Editing a nanobody against a DUF5615 domain-containing protein

The target is a DUF5615 domain-containing protein from Gammaproteobacteria: MRILLDENLPRKLKQAFPGHLVTTVGEMVWAGKKNGELLKLAEEVFEVLVTVDKSIQYQQNFTNRQLILVTLIVAHNQISYLLPLIPRVLKELQVAIPGQVINVGSP

The starting nanobody, numbered sequentially along its chain, is: DVQLVESGGGVVQPGGSLRLSCVASGYSISYMIMGWYRQAPGKEREKVAHIFHLDITVYADSAKGRFTISRDESKNTVYLQMNSLRPEDTAAYYCRALSFDTVEYYWGQGTLVTVSS

Here is the predicted structure of the unmutated complex.
């Protein structure tokens, strides 16, 4: 799948998605876009957006989008806290459908 | 303002090839999602191929293996190489840009491709 990592995620997280094409918001030169603008750009190219921003799913409607939202819920936005969640993310993506919102992790 | 001009359409026999060009002005294609769409008579407009930053490409299933999208940033131009053309590829082909900056869509006027024996 083509996966977009939100700008707040560490770049090293790209390596945790074997078999997927992973790109960052920074690499696309989309840093600083409002969430609605980011989603409009992302759904044209990507199948999945991975973020730590818990607000996106409540501010934006995914029902009609061709994009899957994955929200990583962690105590600290650091690679050591994010990496353990990725196996579960990959499992969820195997059965996910466009427009689905997926939360992985715990407060 | 972004303007898009397509060229390269024409009439070709089945199995033939055509190369479409889309010249953009007003903004650099490096910061746009560029794409080709087509619309056959009586059908809805459909995506054919997109190309964007880092030369990432996306193809519709009907285009995979036969069509190649590419770009030349120095000429601000996007291409669609169409090989092994079939009668069902007959359509008006449109260039579309989605600007990173304004998040606005821009369309060309289209170029007609006819595949007939």

All structures and binding effects described here are computed, not measured.

1. The first mutant combines L54A and I56L in CDR2, and the pair is predicted to help binding greatly. Binder Leu54 only grazes target Thr23 and Glu27, so alanine gives up little. Binder Ile56 is similarly loose, whereas Leu56 packs against target Arg2, Met28 and Phe46. Leucine branches farther from the backbone, which may let it reach this largely nonpolar patch. Other contacts shift too, including a new hydrogen bond from binder His50 to target Glu44. Neither edit can take sole credit, and both enter the working design.

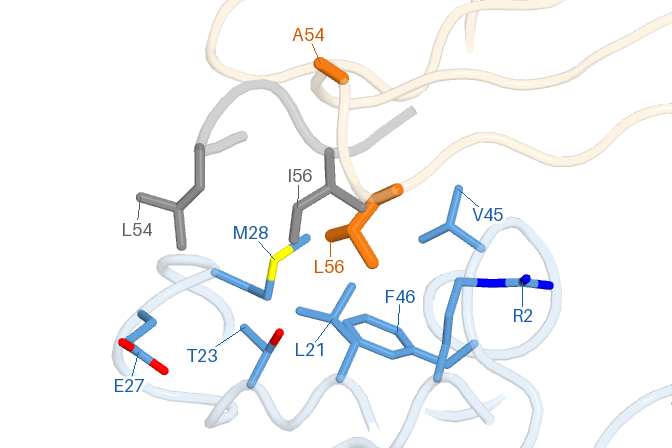
I56L and L54A are shown near target Arg2, Glu27, Met28 and Phe46, with old side chains gray, new ones orange and target residues blue. In every panel, a dashed line is a polar contact in that particular model; the discussion ignores those that don't recur across predictions.

2. The L56D mutant is set against the working design, and its predicted binding is inferior. Aspartate loses leucine's packing and merely brushes target Arg2, forming no salt bridge despite the opposite charge. A short, charged side chain probably suits the surface around target Met28 and Phe46 poorly. Leu56 stays.

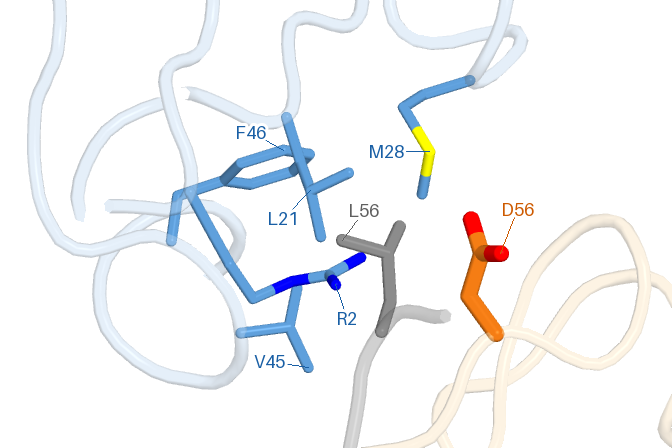
L56D is shown with target Arg2, Met28 and Phe46.

3. If the binder acquires I33V and L56I, the complex is expected to be much less stable. In CDR1, Ile33 rests against target Trp30, Leu41, Glu44 and Val45, while the shorter valine keeps only Val45. Restoring isoleucine at binder position 56 again leaves just glancing contacts. Both sites lose packing, so this mutant alone cannot divide the blame, and it is dropped.

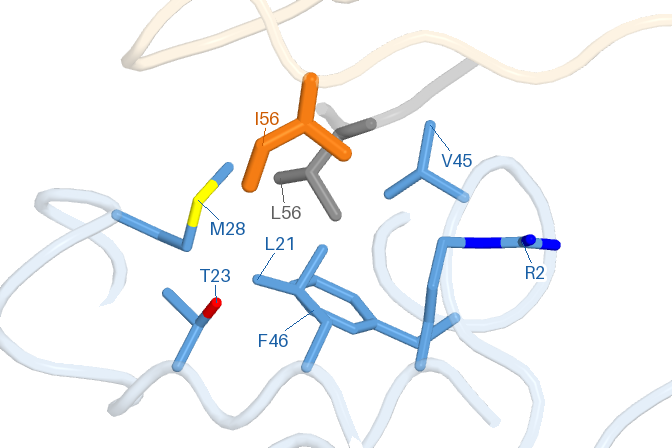
L56I is shown with target Arg2, Leu21, Thr23 and Met28.

4. The model estimates that I33V alone diminishes binding. Valine now packs only against target Glu44, suggesting that isoleucine's extra carbon helps it span the neighboring hydrophobic residues. The penalty is smaller than in the previous mutant, which implies that L56I adds harm of its own there. Ile33 is retained.

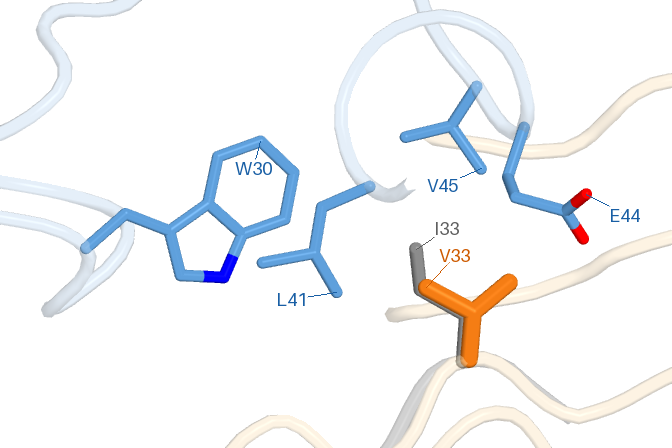
I33V is shown with target Trp30, Leu41, Glu44 and Val45.

5. Evaluated together, L56M and F100W hurt predicted binding badly. Binder Met56 holds on to target Met28 but loses Arg2 and Phe46. In CDR3, Trp100 keeps the contact with target Trp30 and the backbone hydrogen bond to Lys33, but loses Leu41. Both replacements are hydrophobic, so shape may be the problem, although their effects cannot be separated. Neither is kept.

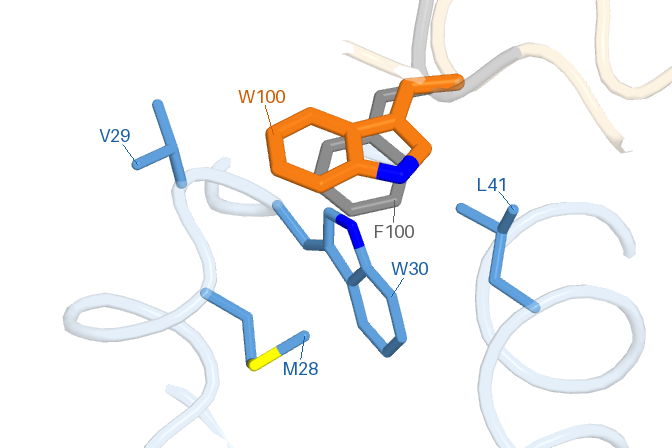
F100W is shown with target Met28, Val29, Trp30 and Leu41.

6. Compared with the working design, the H53R mutant has superior computed binding. His53 in CDR2 has no stable contact at this stage, and arginine only skims target Thr23, while binder Asp55 gains packing against target Leu21. A positive charge might suit the area around target Glu27, but no salt bridge appears and the contacts do not clearly explain the gain. H53R is carried forward.

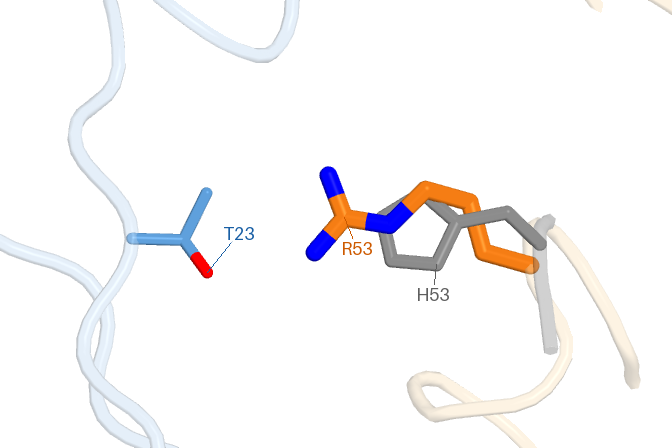
H53R is shown with target Thr23.

7. With H50F and F52L in CDR2, the modelled complex becomes less stable. Binder His50 hydrogen-bonds to both the backbone and the side chain of target Glu44, which a phenylalanine ring cannot do. Binder Leu52 actually touches more than Phe52 does, adding target Trp30 and Val45 to Met28. The lost hydrogen bonds are therefore a plausible cause, though neither edit is tested alone. Both are discarded.

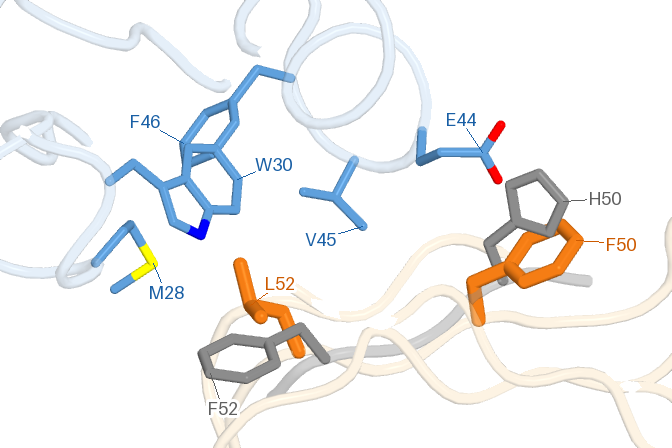
H50F and F52L are shown with target Met28, Trp30, Glu44 and Val45.

8. By the model's estimate, F100L with D101I sharply diminishes binding. Binder Leu100 preserves the packing against target Trp30 and Leu41 and the backbone bond to Lys33. Binder position 101 stays at the fringe of target Lys33 either way, so the direct contacts explain little. Losing an aromatic ring beside tryptophan, or a negative charge near lysine, could contribute. The working design is unchanged.

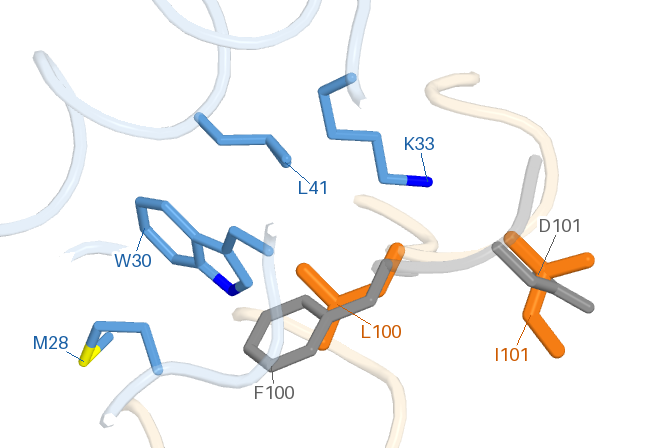
F100L and D101I are shown with target Trp30, Lys33 and Leu41.

9. S99L in CDR3 is evaluated next, and it hurts predicted binding. Serine and leucine both make only marginal contact with target Leu41, so the added bulk buys no packing. Meanwhile, binder Phe100 loses its own contact with that leucine, hinting that the edit disturbs the loop. Ser99 stays.

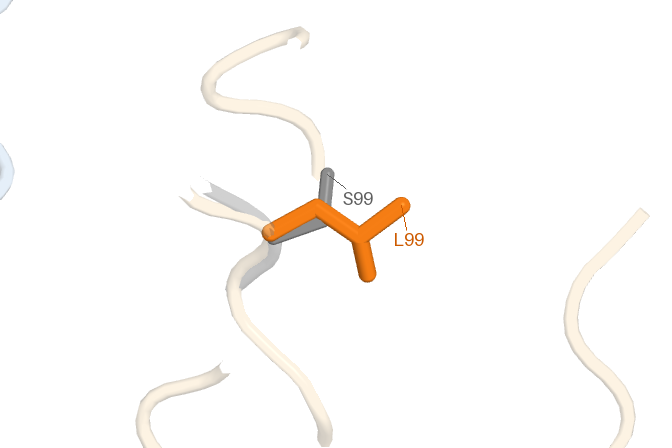
S99L is shown, with no target residue close enough to draw.

10. Set against the working design, the L98M mutant is far inferior in predicted binding. Both side chains at this CDR3 position lie against target Lys40, Leu41 and Glu44, so the contacts do not account for the drop. Methionine is unbranched and more flexible, and may fill the same space less snugly. Leu98 is kept.

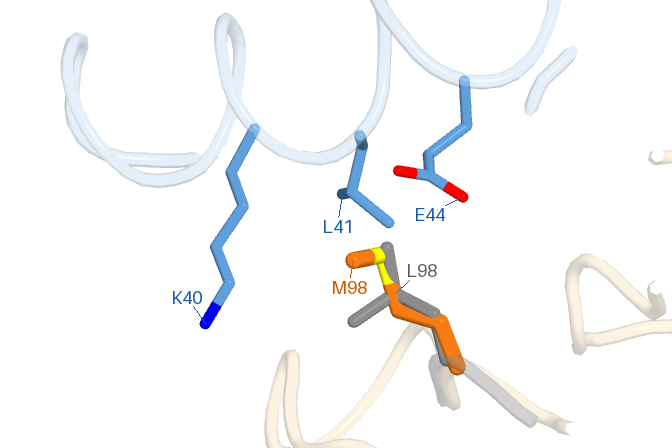
L98M is shown with target Lys40, Leu41 and Glu44.

11. Should the binder acquire I33R, the complex is predicted to be far less stable. The mutant cannot be placed reliably on the target, so its contacts are unknown. Binder Ile33 sits among target Trp30, Leu41 and Val45, where a long, charged side chain is probably hard to accommodate, even with target Glu44 close by. The edit is rejected.

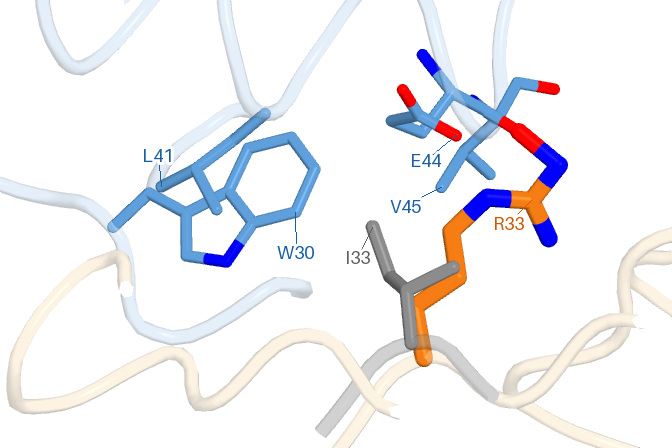
I33R is shown with target Trp30, Leu41, Glu44 and Val45.

12. The model estimates that F100G weakens binding. Glycine keeps the backbone hydrogen bond to target Lys33, which needs no side chain, but gives up the ring's packing against target Trp30 and Leu41. That loss, perhaps together with a floppier CDR3, is the likely cost. Phe100 remains.

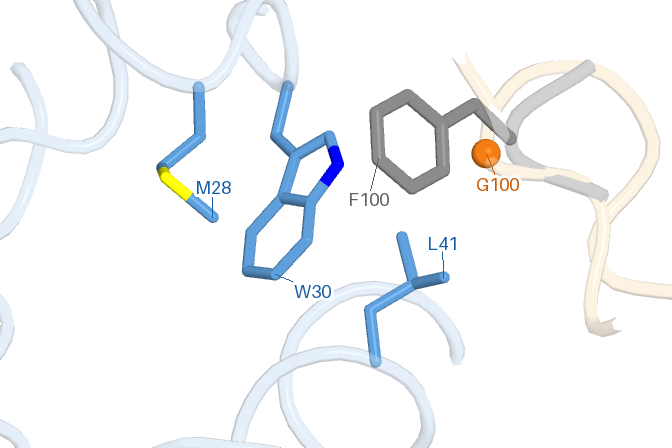
F100G is shown with target Met28, Trp30 and Leu41.

13. Tested as a pair, L56T and T57I hurt computed binding severely. In the working design, Leu56 contacts target Arg2, Leu21, Met28, Val45 and Phe46, while the smaller, more polar threonine reaches only Val45. Binder position 57 goes from grazing target Arg2 to having no lasting contact. The result fits a preference for leucine at 56, though T57I may share the blame. Neither edit is adopted.

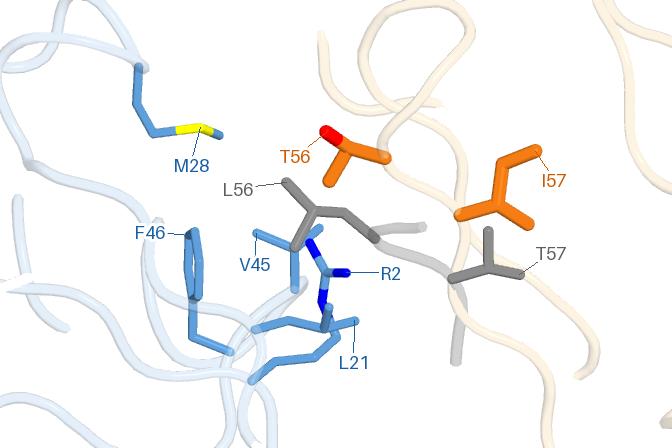
L56T and T57I are shown with target Arg2, Leu21, Met28, Val45 and Phe46.

14. The mutant carrying I51F and D101S is compared with the working design, and its predicted binding is much poorer. Binder Ile51 and Asp101 only lightly touch target Val45 and Lys33, respectively, and the mutant yields no trustworthy binding arrangement. A bulky ring at 51 might distort the base of CDR2, but the cause is unresolved. Both edits are dropped.

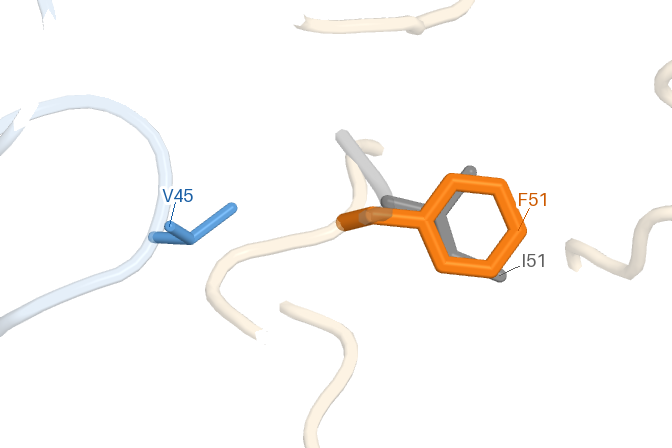
I51F is shown near target Val45, with the mutant laid onto the earlier design's pose.

15. Once the binder acquires F52T, the complex is expected to be more stable. Binder Phe52 leans on target Met28, whereas threonine sits against Val45. Binder Arg53 now packs against target Met28 and Val29, and binder Tyr31 also reaches Val29, although some contacts elsewhere are lost. Removing the ring may let its neighbors settle closer. The earlier F52L mutant also brings Arg53 onto target Met28, but H50F may mask any benefit there. F52T joins the working design.

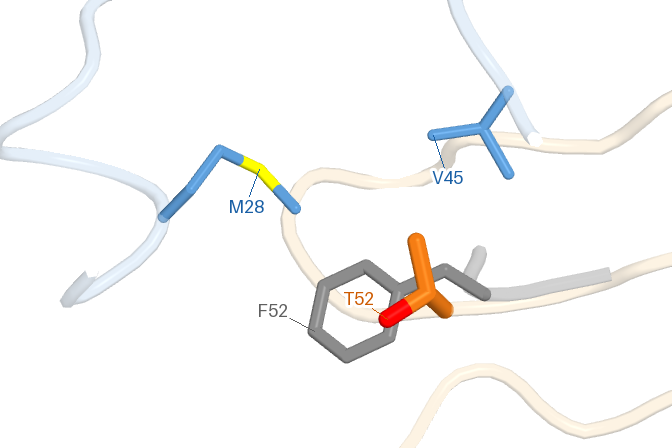
F52T is shown with target Met28 and Val45.

16. On this new background, the model estimates that S99L greatly diminishes binding. Leucine again does no more than serine at target Leu41, and this time binder His50 loses its packing and side-chain hydrogen bond with target Glu44. The edit costs contacts elsewhere on both backgrounds, which suggests an indirect effect on how the binder sits. Ser99 is retained.

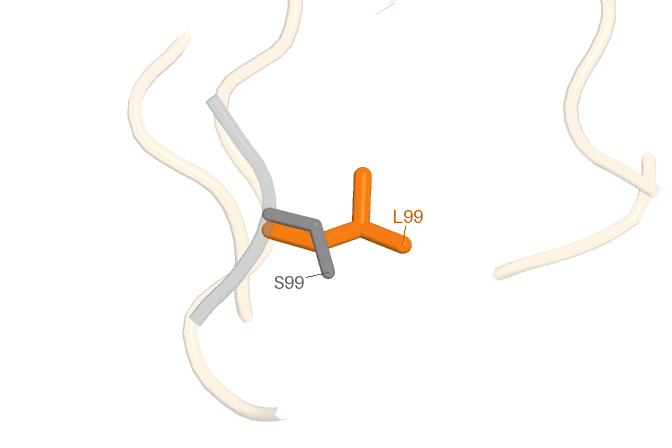
S99L is shown in the Thr52 background, with no target residue near enough to draw.

17. Evaluation of V103K in CDR3 predicts a large loss of binding. Valine nestles against the target helix at Glu37, Lys40 and Leu41 and makes a backbone hydrogen bond to Lys40. No dependable placement emerges for the mutant. Lysine could in principle pair with target Glu37, but it probably sacrifices compact packing and brings like charge close to Lys40. Val103 stays.

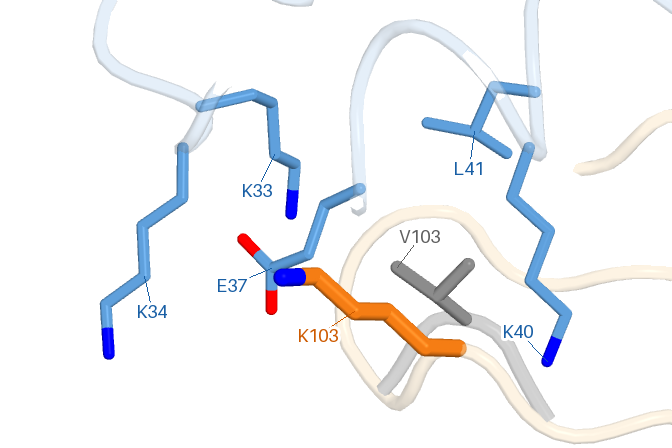
V103K is shown near target Glu37, Lys40 and Leu41, with the mutant laid onto the earlier design's pose.

The best design overall carries F52T, H53R, L54A and I56L, and is predicted to bind far better than the starting nanobody: DVQLVESGGGVVQPGGSLRLSCVASGYSISYMIMGWYRQAPGKEREKVAHITRADLTVYADSAKGRFTISRDESKNTVYLQMNSLRPEDTAAYYCRALSFDTVEYYWGQGTLVTVSS

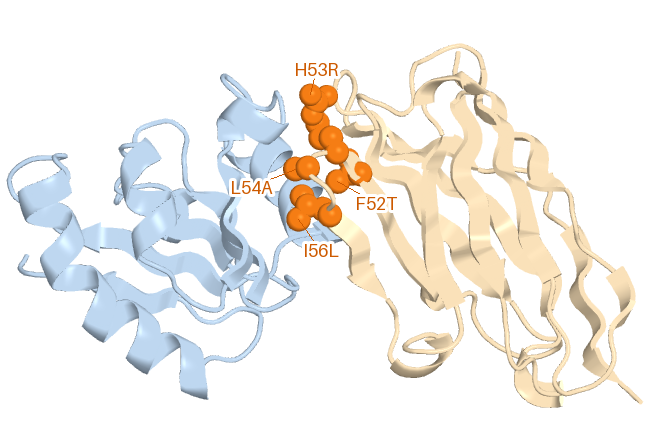
The whole final complex is shown with the target pale blue, the binder pale orange and the side chains that differ from the start as orange spheres.

For this target, the predictions favor closely fitted hydrophobic side chains. Binder Leu56 covers target Leu21, Met28 and Phe46, binder Ile33, Leu98 and Val103 gather around target Leu41, and binder Phe100 lies against target Trp30. Polar anchors complete the interface: target Glu44 takes hydrogen bonds from binder His50 and a salt bridge from binder Arg96, while the CDR3 backbone bonds to target Lys33 and Lys40. In CDR2, the predictions prefer a small threonine at 52 beside a long arginine at 53, which reaches target Glu27, Met28 and Val29.

They disfavor charge at binder positions 33, 56 and 103, even when an opposite charge is nearby, along with trimming the side chain at 33 or 100 and placing leucine at 99. Even I33V and L98M lower predicted binding, so this surface appears to need the particular shape of a side chain as well as its hydrophobicity.